The target is RsfS, the bacterial ribosomal silencing factor.

Target sequence: MTNSPAVPESIKIVIDTLKDKKVENLVVLDVTGLVPYTDYFIIGSGNSSTHVQTLADSVAKLIKIPNVGGVRIESDQSANWILIDGGDFVLHMFQPKARKFYNLEDLWEDAKTVEV

Starting binder: MSIIEVLKKVQYWFNERKPDSLITKYIRENKGLYLNAQKDPKLSRQNKKLLGVGIKYAEALPGSDPDTFYKTIFIKNIGRLIKELEEIAAASQ

Folding the sequences together gives this model.
Amino acid sequence: MTNSPAVPESIKIVIDTLKDKKVENLVVLDVTGLVPYTDYFIIGSGNSSTHVQTLADSVAKLIKIPNVGGVRIESDQSANWILIDGGDFVLHMFQPKARKFYNLEDLWEDAKTVEV
Amino acid sequence: MSIIEVLKKVQYWFNERKPDSLITKYIRENKGLYLNAQKDPKLSRQNKKLLGVGIKYAEALPGSDPDTFYKTIFIKNIGRLIKELEEIAAASQ
């Protein structure tokens, strides 16, 4: 319990916010050195399209605070999946059926999982 | 035409914001090169799967949720796919 990998404070704040909003099955991947555009993938589930939207909105609000980088948001029409590019991290928020269907984590199975 | 040249053209067209119909048609026309590259034992498992994502983008129903997802994943990662293929080609000399 005491030897969890350290994450930057900006990442910890995002994680804590998602947990406060009852995110399900949160997974954080350290992709430093694996991709050039970010350091962390943050992947989670919301139990409805509304919950997915709320989770994503809460993170987007954090990133627009003056000491956080730019924000880019991608979403499908049905809000089954929302992506937020926060610079230091990329958030993927899914409804459970879409998460299972796309199996994004399989694409990054070689990445180190961060204990959260 | 090599898989590297084909992928670089796709990357260029993404950067130029060309219509999806043009890009996806080009991917479908060159699917054989994607499938052949997936067989290369030197290519990482992640980039083999990424070639598959490109095919799924090209074959998804236009404007559908999967089309949007696969396009986004492919665009974000196509550069690292090209780079690894270039490294493999250089090492084969």
């Amino acid at each position: 319990m005491t030897n969890s990998p350290a994450v930057p404070e900006s990442i910890k704040i995002v994680i804590d916010t998602l947990k406060d909003k009852k995110v399900e099955n949160l997974v954080v991947l350290d992709v430093t050195g694996l991709v050039p555009y970010t350091d962390y993938f943050i992947i989670g589930s919301g139990n409805s399209s509304t919950h997915v939207q709320t989770l994503a909105d809460s993170v987007a609000k954090l990133i627009k605070i003056p000491n956080v980088g730019g924000v880019r948001i991608e979403s499908d029409q049905s809000a089954n999946w929302i992506l937020i590019d926060g610079g230091d991290f990329v958030l993927h928020m899914f409804q459970p059926k879409a998460r299972k269907f796309y199996n994004l984590e399989d694409l990054w199975e070689d990445a180190k999982t961060v204990e959260v | 035409m090599s898989i590297i040249e084909v992928l670089k053209k796709v990357q260029y067209w993404f950067n130029e914001r060309k219509p999806d119909s043009l890009i996806t048609k080009y991917i479908r026309e060159n699917k054989g090169l994607y499938l052949n590259a997936q067989k290369d034992p030197k290519l990482s498992r992640q980039n083999k799967k990424l070639l598959g994502v490109g095919i799924k983008y090209a074959e998804a129903l236009p404007g559908s949720d999967p089309d949007t997802f696969y396009k986004t994943i492919f665009i974000k990662n196509i550069g690292r796919l090209i780079k690894e293929l270039e490294e493999i080609a250089a090492a084969s000399q």

All structures and binding outcomes here are computed, not measured.

How would you rate Q46E+N77R as a change to the starting binder, our first parent?

Prediction: Very harmful, most likely. In the parent, Gln46 rests against the target's Trp108 and Asp110, while Asn77 hydrogen-bonds to target Tyr37 and touches Trp108. The variant cannot be placed reliably on the target, and neither mutation can be blamed alone.

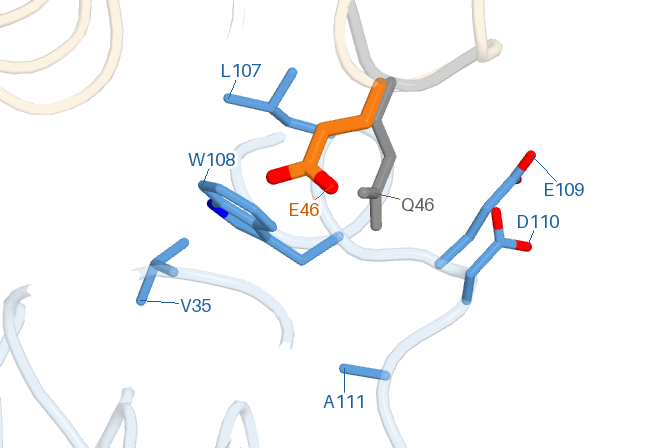
Q46E laid onto the parent's pose, with the old side chain gray, the new one orange and target residues, including Trp108 and Asp110, blue. Here and below, any dashes link polar atoms that lie close in one sampled model; only those that persist from model to model count as bonds in the text.

Would the Q46N variant outcompete the parent?

Prediction: Plausibly not; they look evenly matched. The shorter amide on binder helix 3 trades packing for a hydrogen bond to target Asp110, apparently an even exchange.

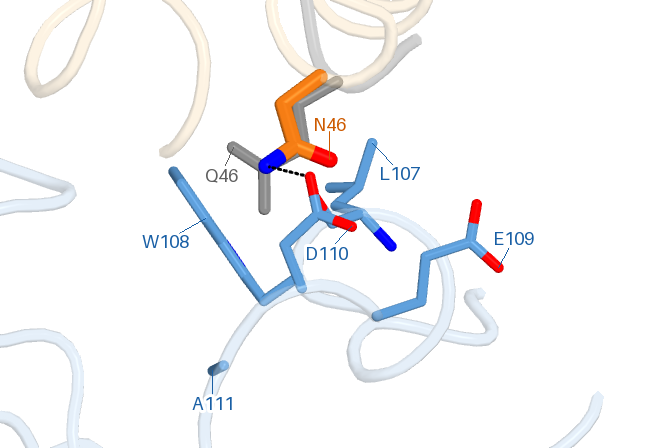
Q46N beside target Trp108 and Asp110.

Is the effect of K76M on affinity positive, negative or null?

Prediction: Strongly positive. Lys76, on binder helix 4, lies against target Tyr37 and Leu83 and forms a salt bridge with Asp85. Methionine gives up that bridge and packs against Tyr37 and Val90. This largely nonpolar patch probably suits a side chain that can be buried without stripping water from a charge. Elsewhere, binder Asp67 gains a hydrogen bond to target Tyr102. K76M is carried forward.

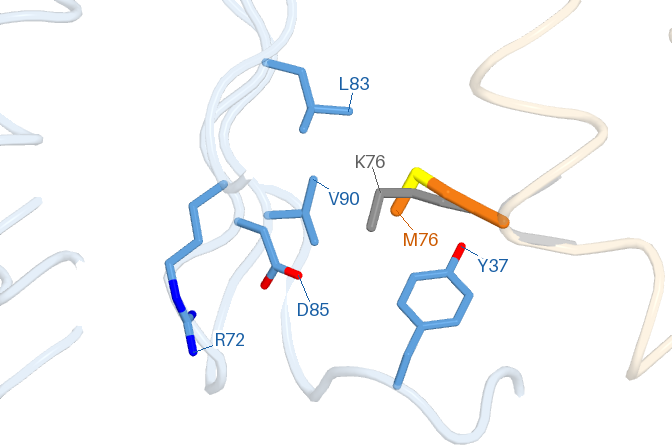
K76M among target Tyr37, Leu83, Asp85 and Val90.

F69V would impair recognition of the target. True?

Prediction: True, recognition would be impaired. Phe69, on helix 4, sits among the target's Trp81, Phe94, Tyr102 and Leu104. Valine reaches only Trp81 and Tyr102, and seems too small to fill this hydrophobic pocket.

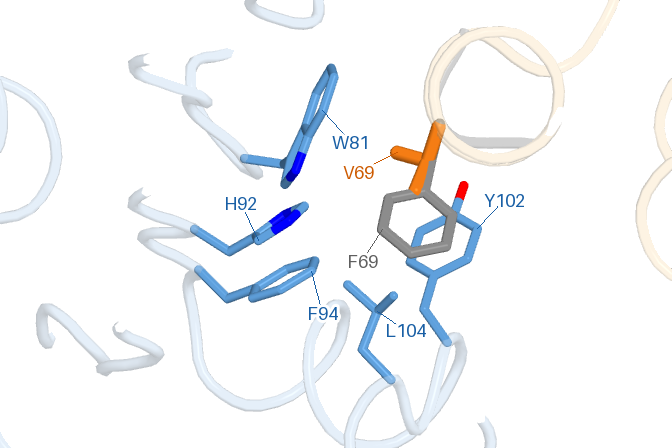
F69V with target Trp81, Phe94, Tyr102 and Leu104.

How does Q46F+L50F rate as a change to binding?

Prediction: Harmful, most likely. Both helix 3 rings add contacts, Phe46 reaching target Leu34 and Phe50 settling against Leu107 and Trp108. On helix 4, however, Asp67 loses target Tyr102 and Phe69 loses target Leu104. Added bulk on one helix may unseat the other.

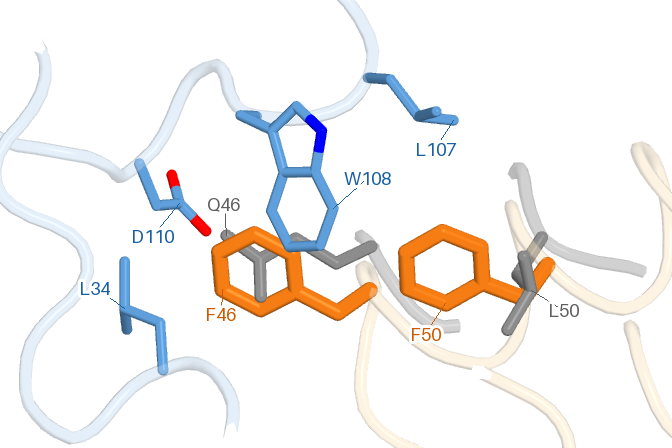
Q46F+L50F near target Leu34, Leu107 and Trp108.

Would Y70Q+T72I beat the parent to the target?

Prediction: No, plausibly it would lose by a wide margin. Binder Tyr70 packs against target Tyr102, which glutamine only grazes. Binder Ile72 keeps threonine's contact with target Trp81 and adds Glu74. Lost aromatic packing is a reasonable suspect, though this step does not separate the mutations.

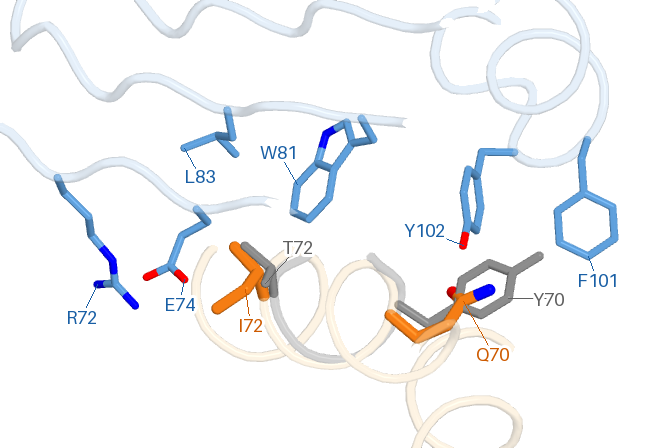
Y70Q+T72I with target Glu74, Trp81 and Tyr102.

Does K49G have a positive, negative or null effect on affinity?

Prediction: Null. Lys49, on helix 3, forms salt bridges with target Asp106 and Glu109 and hydrogen-bonds to the Asp106 backbone. Glycine loses all of these, but binder Arg45 picks up a bridge to Asp106, which may compensate.

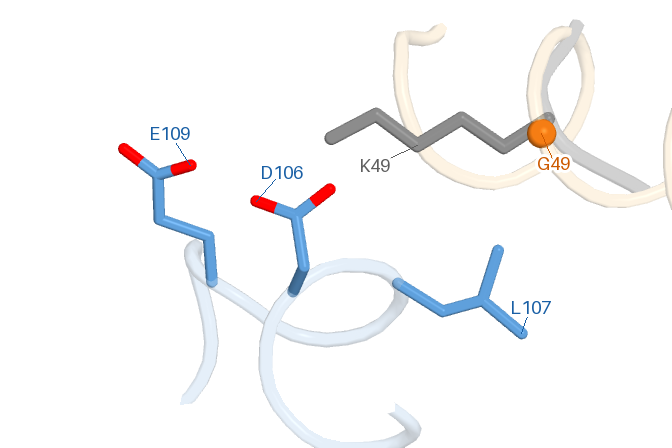
K49G opposite target Asp106, Leu107 and Glu109.

R80M would weaken recognition. True?

Prediction: Not true; recognition would improve. Arg80, on helix 4, leans on target Val35 and Trp108. Methionine keeps both and adds Pro36. These nonpolar neighbours probably prefer a flexible chain without a charged tip. R80M joins K76M in the parent.

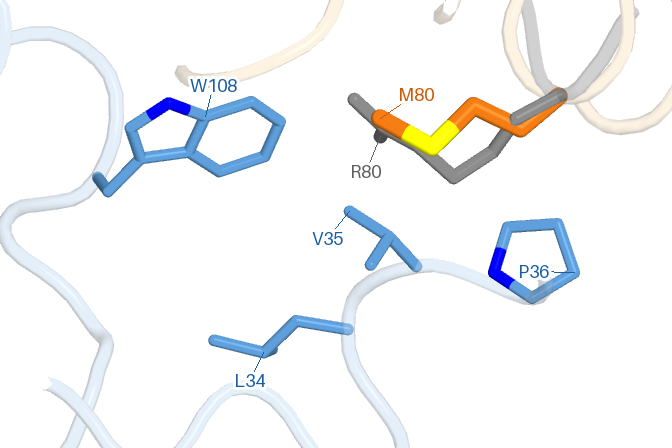
R80M beside target Val35, Pro36 and Trp108.

How would you rate I75R for binding?

Prediction: Neutral, most likely. Binder Ile75 has no lasting contact with the target, whereas arginine forms a salt bridge with target Glu74. Meanwhile binder Met76 loses its packing against target Leu83 and Val90, perhaps cancelling any gain.

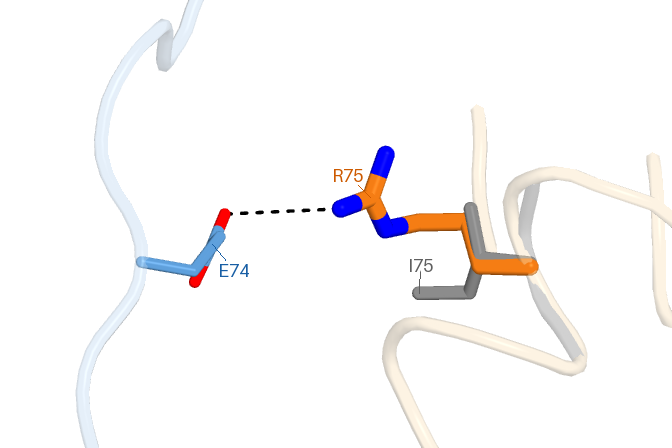
I75R with target Glu74.

Would the Y70I variant outcompete the parent?

Prediction: No, plausibly it would lose. Isoleucine still touches target Tyr102, though binder Thr72 loses contact with target Glu74. A branched aliphatic group may be a poor substitute for tyrosine's broad ring.

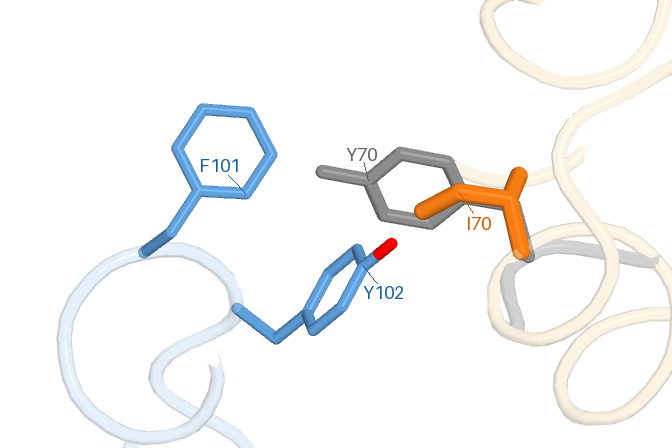
Y70I near target Phe101 and Tyr102.

Is N77L positive, negative or null for affinity?

Prediction: Strongly negative. Leucine keeps binder Asn77's packing against target Tyr37 and Trp108 and even adds Val35, but it cannot hydrogen-bond to Tyr37. The two side chains are similar in size, so that bond probably matters more than the extra nonpolar contact.

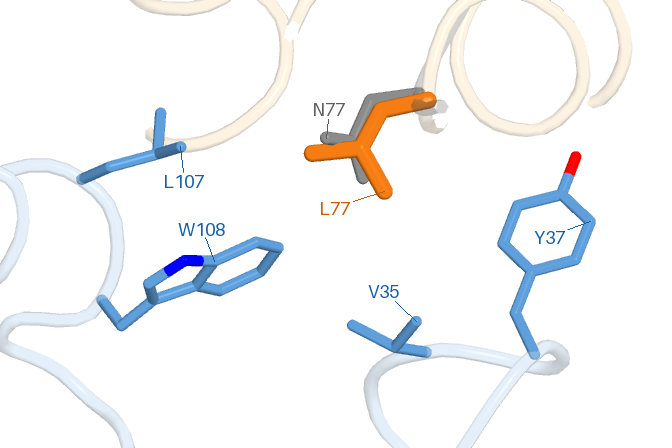
N77L among target Val35, Tyr37 and Trp108.

D67N+N77F would impair recognition. True?

Prediction: True, recognition would suffer. Binder Phe77 extends to target Val35 and Phe41 but again forfeits the hydrogen bond to Tyr37. Binder Asn67 lets go of target Tyr102, and Met76 slips off target Val90. The result fits a need for the Tyr37 bond, although either mutation could contribute.

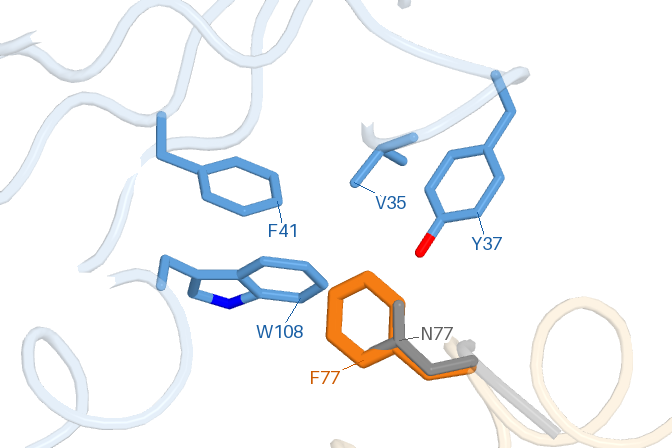
N77F with target Val35, Tyr37, Phe41 and Trp108.

How does K49G rate now that the parent carries Met80?

Prediction: Neutral, most likely. The lysine's salt bridges vanish as before, and binder Arg45 again pairs with target Asp106. A well-connected residue can apparently still be dispensable.

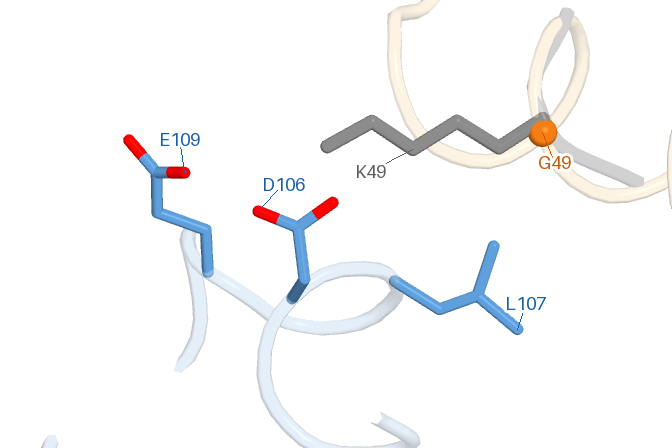
K49G near target Asp106, Leu107 and Glu109.

Would K49M win the target from the parent?

Prediction: Plausibly not; the two look level. Methionine preserves lysine's packing against target Asp106 and Leu107 without the polar bonds. Binder Arg45 takes up both a salt bridge and a backbone hydrogen bond with Asp106, possibly covering the loss.

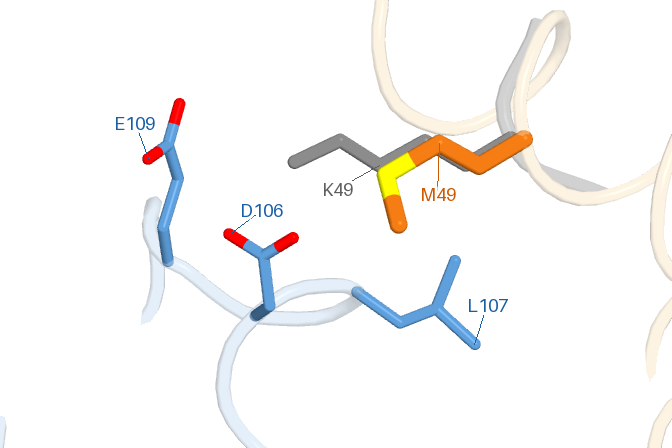
K49M beside target Asp106 and Leu107.

Is the effect of Q46V+D67E on affinity positive, negative or null?

Prediction: Positive. Binder Val46 keeps glutamine's contact with target Trp108 and adds Leu107. Binder Glu67 loses the hold that aspartate has on target Tyr102, while binder Asp65 regains a hydrogen bond to the backbone of target Gln77. A compact hydrophobic group beside Leu107 is an appealing explanation, but neither mutation is tested alone. Both enter the parent.

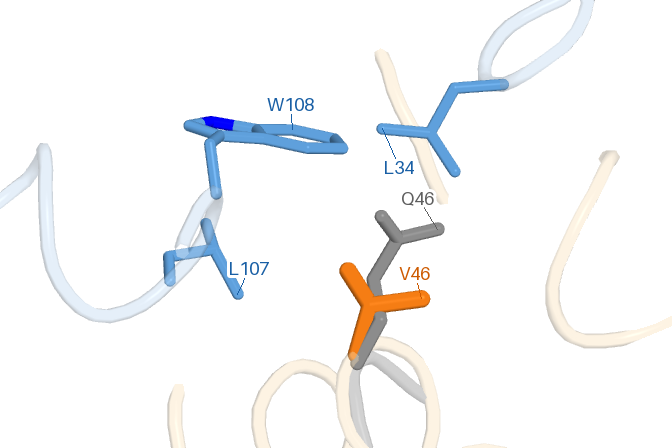
Q46V with target Leu34, Leu107 and Trp108.

T68Y+F69W would hurt recognition. True?

Prediction: Not true; recognition stays steady. Binder Thr68 only brushes the target, whereas tyrosine hydrogen-bonds to its Glu74. Binder Trp69 keeps target Trp81 and Tyr102 but leaves Phe94 and Leu104 for Leu83 and the stretch from Glu74 to Asp76. Gains and losses seem to balance, and the parent is unchanged.

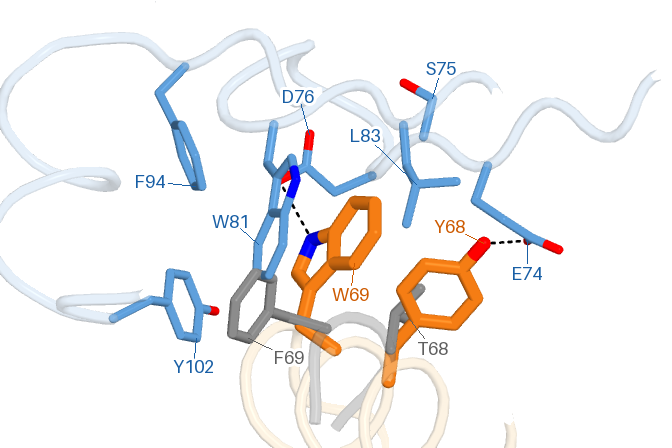
T68Y+F69W among target Glu74, Asp76, Trp81 and Tyr102.

How would you rate F69Y as a change to binding?

Prediction: Neutral, most likely. Tyrosine retains phenylalanine's contacts with target Trp81, Phe94 and Tyr102, though not Leu104. The pocket appears to tolerate a hydroxyl on the ring without rewarding it.

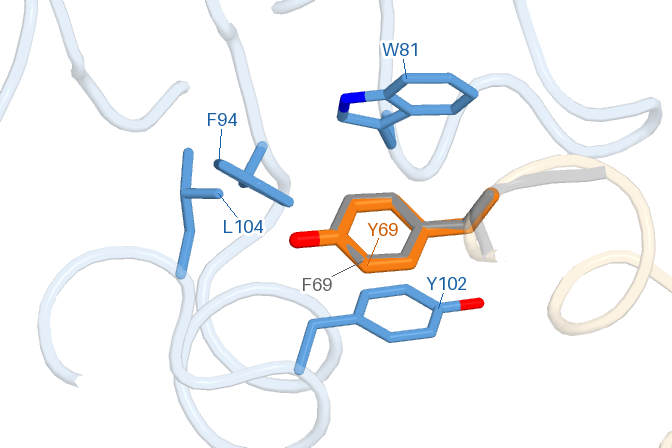
F69Y with target Trp81, Phe94, Tyr102 and Leu104.

Would the F69M+M80R variant outcompete the parent?

Prediction: No, plausibly it would lose heavily. Binder Arg80 hydrogen-bonds to the backbone of target Leu34 but gives up Pro36 and Trp108, undoing an earlier favorable mutation. Binder Met69 touches the same target residues as phenylalanine, so the contacts do not show whether losing the ring adds to the cost.

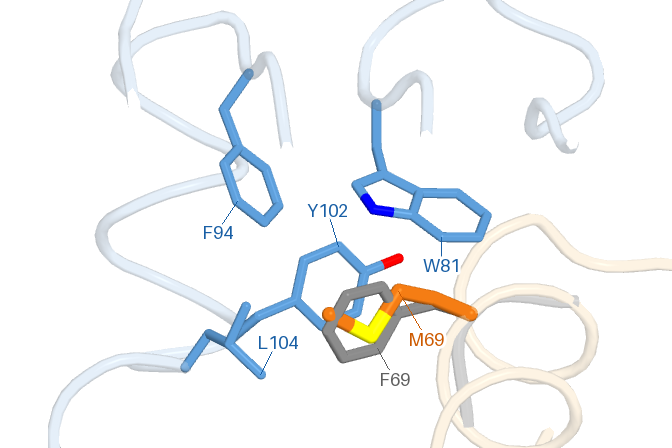
F69M among target Trp81, Phe94, Tyr102 and Leu104.

Is R45K+D65E positive, negative or null for affinity?

Prediction: Null. Binder Lys45 maintains arginine's salt bridges to target Glu109 and Asp110. Binder Glu65 keeps the hydrogen bond to target Ser78 and swaps the one to Gln77 for one to Asn80. Both mutations conserve charge, which may be why little changes.

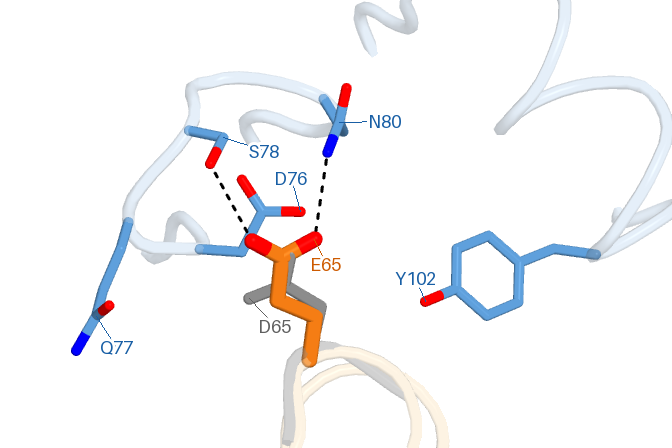
D65E near target Asp76, Gln77, Ser78 and Asn80.

The best design overall carries Q46V+D67E+K76M+R80M. It has a confidently modelled interface and is predicted to bind far better than the starting binder.

Its sequence: MSIIEVLKKVQYWFNERKPDSLITKYIRENKGLYLNAQKDPKLSRVNKKLLGVGIKYAEALPGSDPETFYKTIFIMNIGMLIKELEEIAAASQ

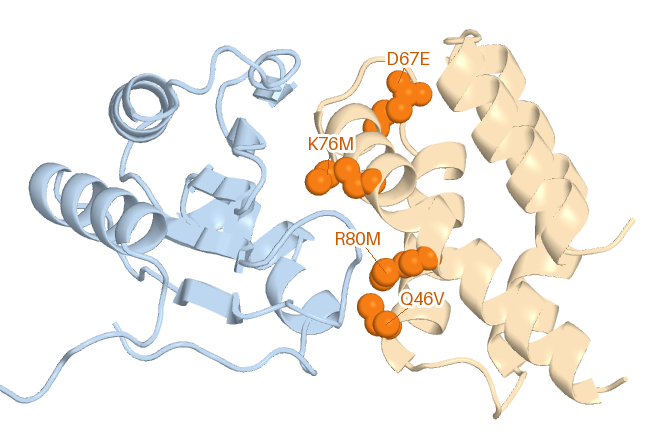
The final complex, with the target pale blue, the binder pale orange and the side chains that differ from the start as orange spheres.

What, then, does RsfS want from a binder? The predictions favor an interface carried mainly by helix 4. They prefer methionine to a positive charge at binder position 76, against target Tyr37, Leu83 and Val90, and at position 80, against target Val35, Pro36 and Trp108. Between them, they favor Asn77, with its hydrogen bond to target Tyr37. Binder position 69 does best with an aromatic ring beside target Trp81 and Tyr102, and position 70 with tyrosine.

On helix 3, Val46 is favored, at least in company with Glu67, while binder position 49 is permissive and positions 45 and 65 tolerate a paired swap that conserves charge. The predictions argue against shrinking Phe69 to valine, removing the ring of Tyr70, placing bulky rings at both 46 and 50, or trading the hydrogen bond of Asn77 for more hydrophobic contact.